User: My target is segregation and condensation protein B: MSRQSAPEVRESVAPEDDSTAASARSARSAAEVPDVDVDDLPGGLAAALEAILMVAEAPVALPRLAAAVQRPAPVVADVLAALAAEYRGDEGARPRGFELREGAEGWRFYSRPALADVVGRFVLEGQSSRLSQAALETLAVIAYRQPVTRGQVSAVRGVNVDGVVRTLLARGLVAETGQDPTSGASLFGTTGEFLDRMGWTSLDELPALAPHLPGVEAVGELDGLAVD

My starting binder is a nanobody: QVQLQESGGGLVQPGGSLRLSCAASGFPFSEFTMSWVRQAPGEGREWVSSITGVVGHTYYDDSVKGRFTIARDNVKNTLYLLMDSLKSDDTAVYYCTTARIDRRSGSLVHVWGQGTQVTVSS

Folding the sequences together gives this model.
Amino acid sequence: MSRQSAPEVRESVAPEDDSTAASARSARSAAEVPDVDVDDLPGGLAAALEAILMVAEAPVALPRLAAAVQRPAPVVADVLAALAAEYRGDEGARPRGFELREGAEGWRFYSRPALADVVGRFVLEGQSSRLSQAALETLAVIAYRQPVTRGQVSAVRGVNVDGVVRTLLARGLVAETGQDPTSGASLFGTTGEFLDRMGWTSLDELPALAPHLPGVEAVGELDGLAVD
Amino acid sequence: QVQLQESGGGLVQPGGSLRLSCAASGFPFSEFTMSWVRQAPGEGREWVSSITGVVGHTYYDDSVKGRFTIARDNVKNTLYLLMDSLKSDDTAVYYCTTARIDRRSGSLVHVWGQGTQVTVSS
């Protein structure tokens, strides 16, 4: 005596009942894959935007965010502004260690500028575990004296800096910023990405580098001692 | 408390122009996305245009693109909608609005003005 056959056979109907049900589920799943409904996900639209921005390596334009979450741009802009306000601590929310900002090229997370000293200490400690002391001292000289030439940096450091400058360039911490009009030598400075990751708006916010500077007060005298 | 007050609506002939204003107070206006939304009698609300706070990127519904211009003055805390080439289909009450996430519910919550009537009649 079959306990379950007739009504359940309609759902598991046909000799290919399992293959038919699997095909129906597969077809429905495939039809749903291109259409992401973020409201069915944990945390909804706001969380989906946070997730995208967490992994983005550059600012993300609003139309691109809107396409990714399949929501109208004005709705996404409203949510982004509201998230930014929450992270600031508006209306009693706990202020975060990060901010959400709209720049000319789109939206991006930034470290909160008020915590730049804490972040800078962490970043430099991490770099010092992978960077030589010579590279850290060279970075500090460039940061405080930019724009500078290799020759000027070498004069302050008292050693050849070509290798460490190459390392700092490869790490994205410094870049060429032009040419010295007198000598034609390349000028170097810290990258905008370096400042952005630190949450700094100017180089005057670099107290974390001061312990690595050799004779900061002597730099002006060193310039006067420069040969020829 | 947040306050939004629209003005500048009126009666205009097809092809005419109007400038709507929205005076805002009670929140950091310069940091919020502001939007215009319209509602014709007996219909749902229809998004018209948005402008972001810091950079001022603008977005328009296709039906108004090229005819309407959204602008903001972050010093005077005022939002504008410059409407050109008006059509009878543009007849509606126009609202300015902004949104925030309600921390308790997690939902997007809009704050609305009282609206200003725009009537385009031939």

How does it sit on the target?

Reply: The structures and outcomes here are all computed, not measured. Numbering runs sequentially along each chain, without an antibody scheme.

In the binder's CDR1, E31 forms a salt bridge with target R88, F32 rests on target A85, and T33 hydrogen-bonds to the backbone of target A77. In CDR2, T52 and H57 hydrogen-bond to target E102, while Y59 lies against target L62. Framework W47 meets target P74. CDR3 runs along a target helix, with I101 on target A82 and L83, L108 on target D78 and V79, and H110 hydrogen-bonded to that D78. Binder R100 pairs with E91 in a target loop.

User: Binder E31 pairs with target R88, T52 bonds to target E102, and R103 bonds to the backbone of target E91. Does E31R/T52L/R103W strengthen the binder's hold?

Reply: No, predicted binding gets weaker, and the start remains the current lead. No reliable pose emerges. Arginine would face a like charge and leucine lacks threonine's hydroxyl, but the swaps' effects cannot be separated.

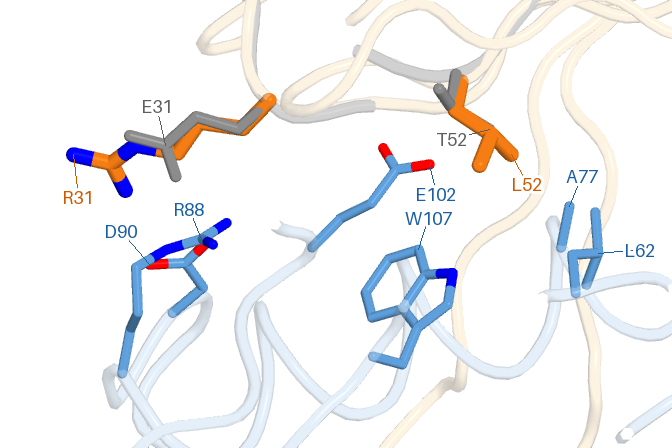
E31R and T52L overlaid on the starting pose near target R88 and E102, with old side chains gray, new ones orange and target residues blue. The close-ups each come from a single predicted structure, whose polar contacts are dashed; the description keeps to bonds found in a majority of the models.

User: Binder P28 grazes target R88 and D90, H57 bonds to target E102, and R104 has no lasting contact. Predict the consequence of P28T/H57E/R104S for target engagement.

Reply: Much stronger engagement is predicted, making this the current lead. Binder T28 and S104 make no consistent contact, and E57 sits near the like charge of target E102, which would normally be unfavorable. Binder V54 gains a backbone hydrogen bond to that glutamate. This may help, but the contacts don't explain so large a gain or single out a swap.

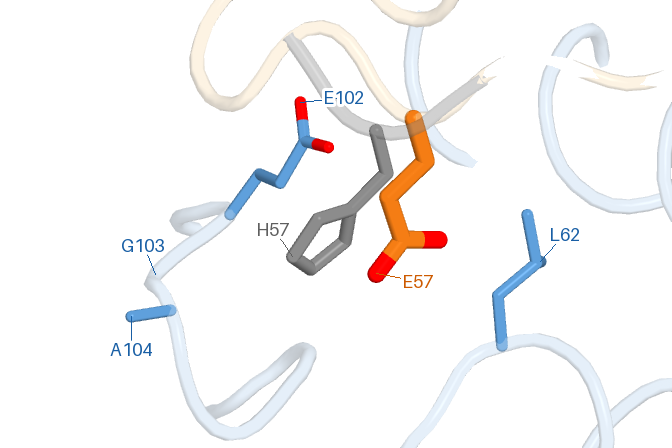
H57E beside target L62, E102, G103 and A104.

User: In this lead, binder R100 only brushes target A82 and E91. Should R100Q be considered a gain-of-binding variant?

Reply: No, it is predicted to lose a great deal of binding, so R100 stays. Glutamine brushes the same residues, and the binder shifts. Losing a positive charge near target E91 may matter, though such light contacts hardly account for the size of the drop.

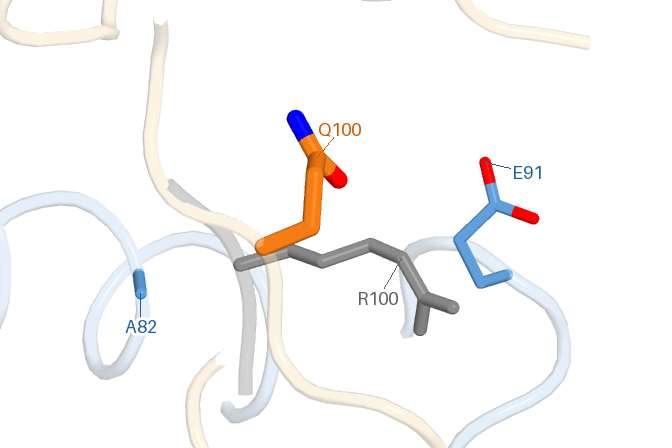
R100Q near target A82 and E91, with the old binder overlaid on the new pose.

User: Binder E31 pairs with target R88, S50 rests on target P74, and H110 bonds to target D78. How would E31A/S50Y/H110N change the interaction?

Reply: It would be expected to weaken it greatly, so the lead stands. The binder cannot be placed with confidence. Alanine cannot form the salt bridge, tyrosine may crowd target P74, and asparagine may miss target D78. Any of these could contribute.

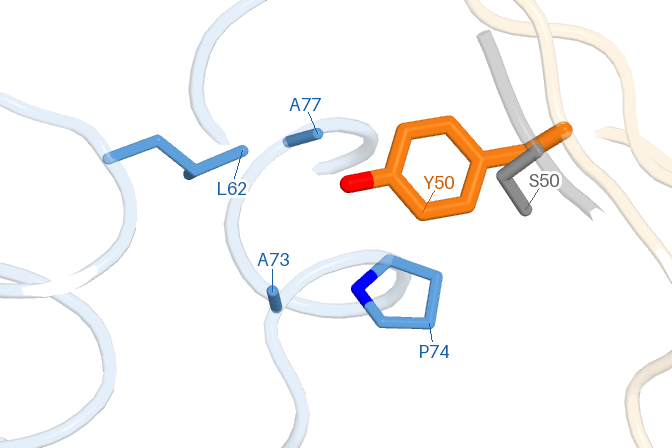
S50Y among target L62, A73, P74 and A77.

User: Binder L108 lies against target D78 and V79. Should I prioritize L108V when choosing which binders to make?

Reply: Yes, predicted binding rises, and this design becomes the current lead. Valine keeps the contact with target V79 but leaves D78. The pose adjusts, and binder I101 gains contact with target E86. A shorter hydrophobic side chain may let CDR3 settle better along the helix.

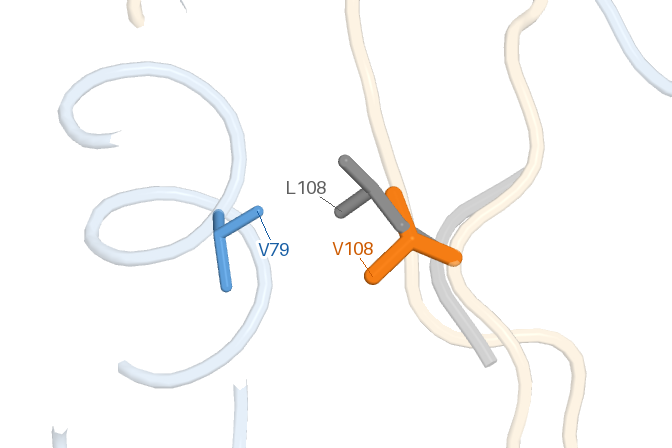
L108V beside target V79, with the old binder overlaid on the new pose.

User: Binder V54 has a backbone hydrogen bond with target E102, Y59 covers target L62, A73 and P74, and I101 touches target A82 and E86. Does V54Y/Y59N/I101Y tighten the hold?

Reply: No, computed binding gets far weaker, and the swaps are dropped. With no trustworthy pose, the cause is uncertain. The new tyrosines may be too bulky, or asparagine may cover too little of the nonpolar patch.

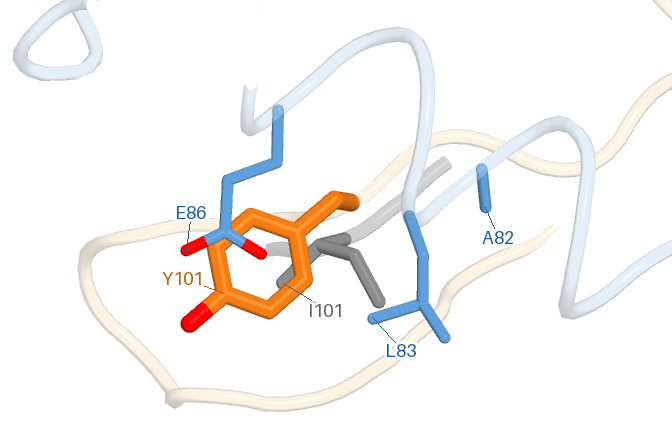
I101Y overlaid on the lead's pose beside target A82, L83 and E86.

User: Binder T52 hydrogen-bonds to target E102. What do you predict for engagement with T52I alone?

Reply: Far weaker engagement is predicted, with no dependable pose, so threonine stays. Isoleucine branches as threonine does but is larger and has no hydroxyl, which suggests that the hydrogen bond, the small size or both matter.

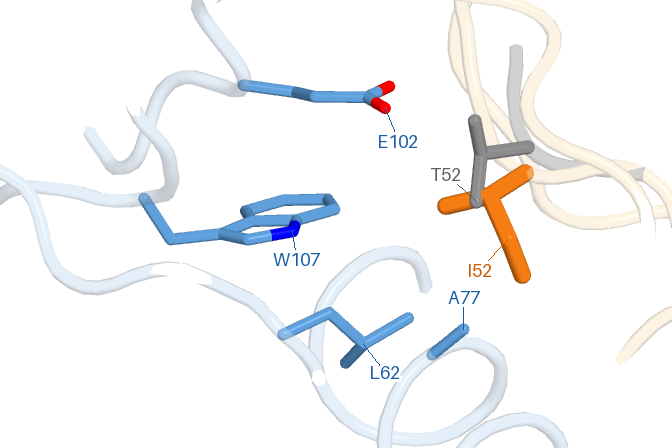
T52I overlaid on the lead's pose near target L62, A77, E102 and W107.

User: Binder Y59 spans target L62, A73 and P74. Would Y59E count as a gain-of-binding variant?

Reply: No, it loses heavily in modelled binding, and the lead is unchanged. Its placement is uncertain, but trading an aromatic ring for a charge probably suits this nonpolar patch poorly, since a carboxylate is costly to pull away from water.

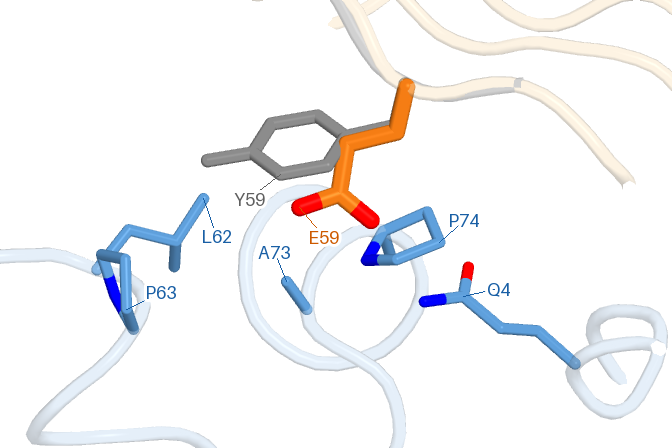
Y59E overlaid on the lead's pose near target L62, P63, A73 and P74.

User: How would Y59T, which puts an uncharged residue over that same patch, change the interaction?

Reply: It is predicted to weaken it, so Y59 is kept. Threonine only skims target P74, and the binder moves, bringing its T52 against target E102. Charge therefore seems not to be the only issue: the patch probably needs the ring's breadth.

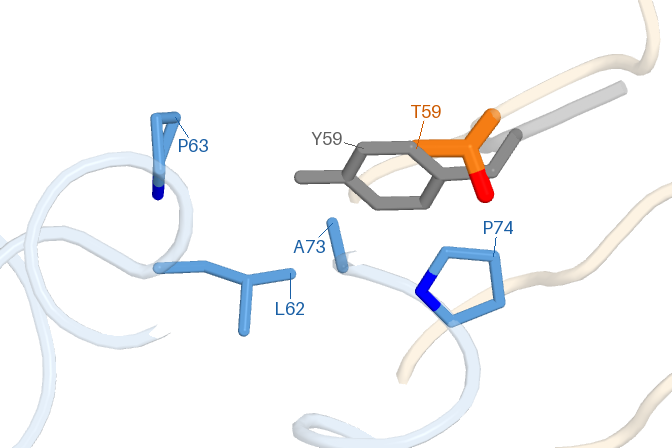
Y59T beside target L62, P63, A73 and P74.

User: In the current lead, binder E31 and R100 form salt bridges with target R88 and E91, respectively, and V54 lies against target E102 with a backbone hydrogen bond. Should I prioritize E31L/V54I/R100Q?

Reply: No, set it aside, because predicted binding falls sharply. No convincing pose is found. Removing the salt bridges is a plausible cause, and R100Q fares badly alone, but each swap's share here is unknown.

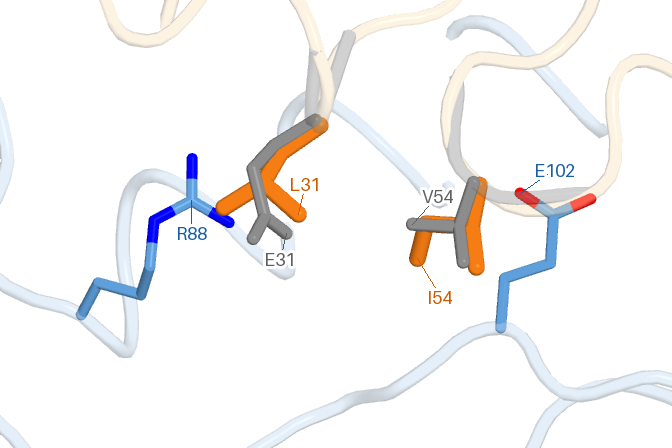
V54I and E31L overlaid on the lead's pose with target E102 and R88.

User: Binder F32 rests on target A85. Does F32R strengthen the grip on the target?

Reply: Yes, it strengthens predicted binding, and this is now the current lead. Arginine keeps the contact with target A85 and adds a salt bridge to target E91. Its long stem probably stands in for the ring while its tip reaches the acid. As the pose shifts, binder V2 meets target E91, A99 gains a backbone hydrogen bond to target D78, and I101 reaches target L83.

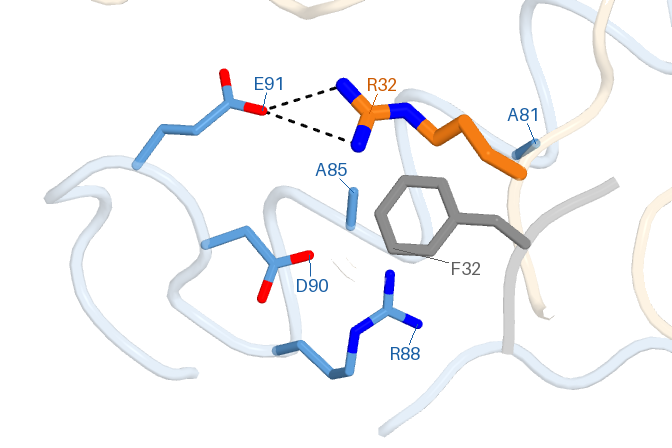
F32R among target A81, A85, R88, D90 and E91.

User: Binder R32 now engages target A85 and E91, I101 sits on target A82, L83 and E86, and V111 has no regular target partner. Predict the consequence of R32V/I101Y/V111Y.

Reply: Expect far weaker engagement, so none of these carries forward. The pose is unresolved. Valine cannot pair with target E91, and tyrosine at binder position 101 may crowd the helix, though neither swap is isolated.

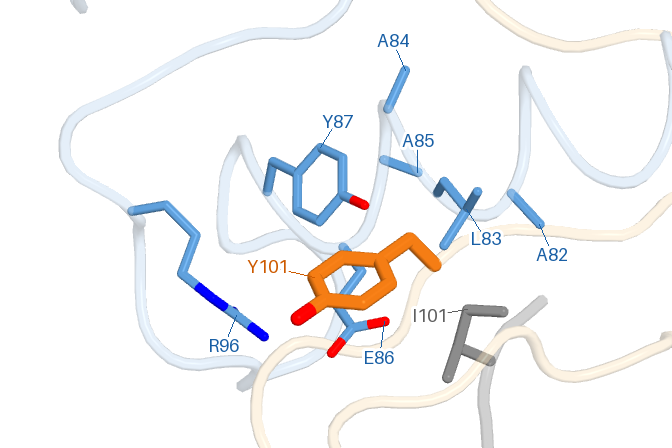
I101Y overlaid on the lead's pose near target A82, L83, E86 and Y87.

User: Binder F27 lightly touches target E91, T28 grazes target R88 and D90, and H110 bonds to target D78. Is F27N/T28R/H110N a gain-of-binding variant?

Reply: No, it loses binding in the prediction, and the lead holds. Binder N27 has no stable contact, R28 presses against the like charge of target R88, and N110 scarcely reaches target D78. In the altered pose, binder R32 leaves target A85, although V2 gains a backbone hydrogen bond to target E91. Repulsion and the lost histidine bond may both contribute.

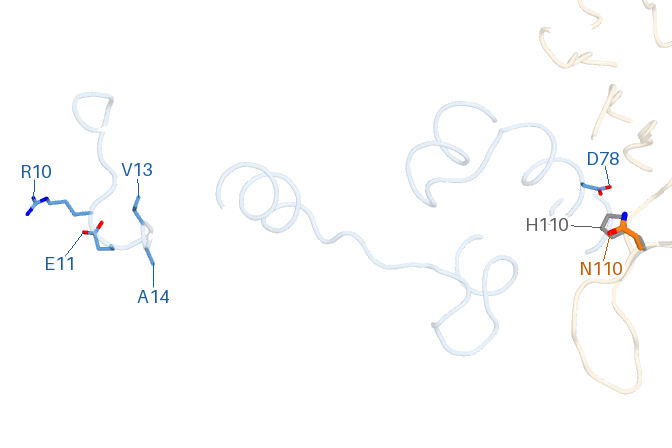
H110N near target R10, E11 and D78.

User: How would T52F, an aromatic ring replacing the threonine bonded to target E102, change the interaction?

Reply: It would greatly weaken the modelled interaction, so T52 remains. No clear pose results. As with isoleucine, a larger side chain with no hydroxyl probably fits poorly beside the glutamate.

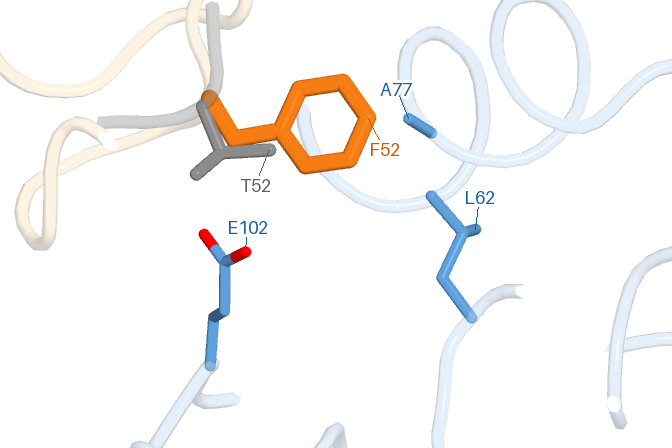
T52F beside target L62, A77 and E102.

User: Which design comes out best overall?

Reply: The one carrying P28T/F32R/H57E/R104S/L108V, which is predicted to bind far better than the start and has a confidently modelled interface.

Its sequence is: QVQLQESGGGLVQPGGSLRLSCAASGFTFSERTMSWVRQAPGEGREWVSSITGVVGETYYDDSVKGRFTIARDNVKNTLYLLMDSLKSDDTAVYYCTTARIDRSSGSVVHVWGQGTQVTVSS

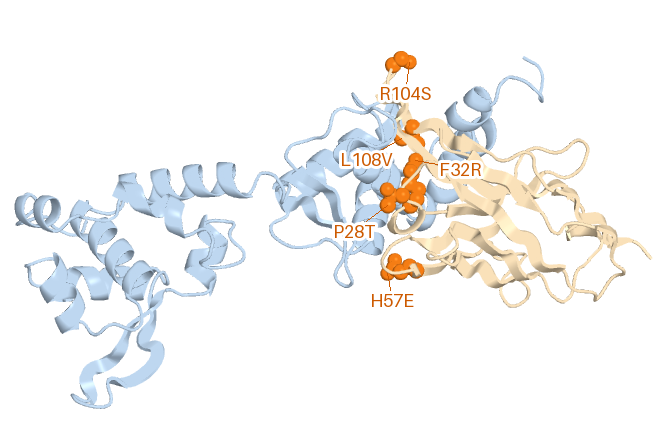
The whole final complex, with the target pale blue, the binder pale orange and side chains that differ from the start as orange spheres.

User: What does this target want from a binder?

Reply: The predictions favor complementary charges where the target helix meets its loop: an acid at binder position 31 for target R88, and arginines at 32 and 100 for target E91. They favor a small hydroxyl-bearing residue at binder 52 for target E102, and a broad aromatic ring at 59 over target L62, A73 and P74.

Along the helix, they prefer valine to leucine at binder 108, against target V79. Keeping binder I101 on the helix and H110 at target D78 also looks sensible, though neither is swapped alone. Likewise, binder T28, E57 and S104 are supported only as a group.

The predictions disfavor larger nonpolar residues at binder 52, small or acidic ones at 59, and glutamine at 100. More tentatively, they argue against tyrosine at 101 and against a positive charge facing target R88.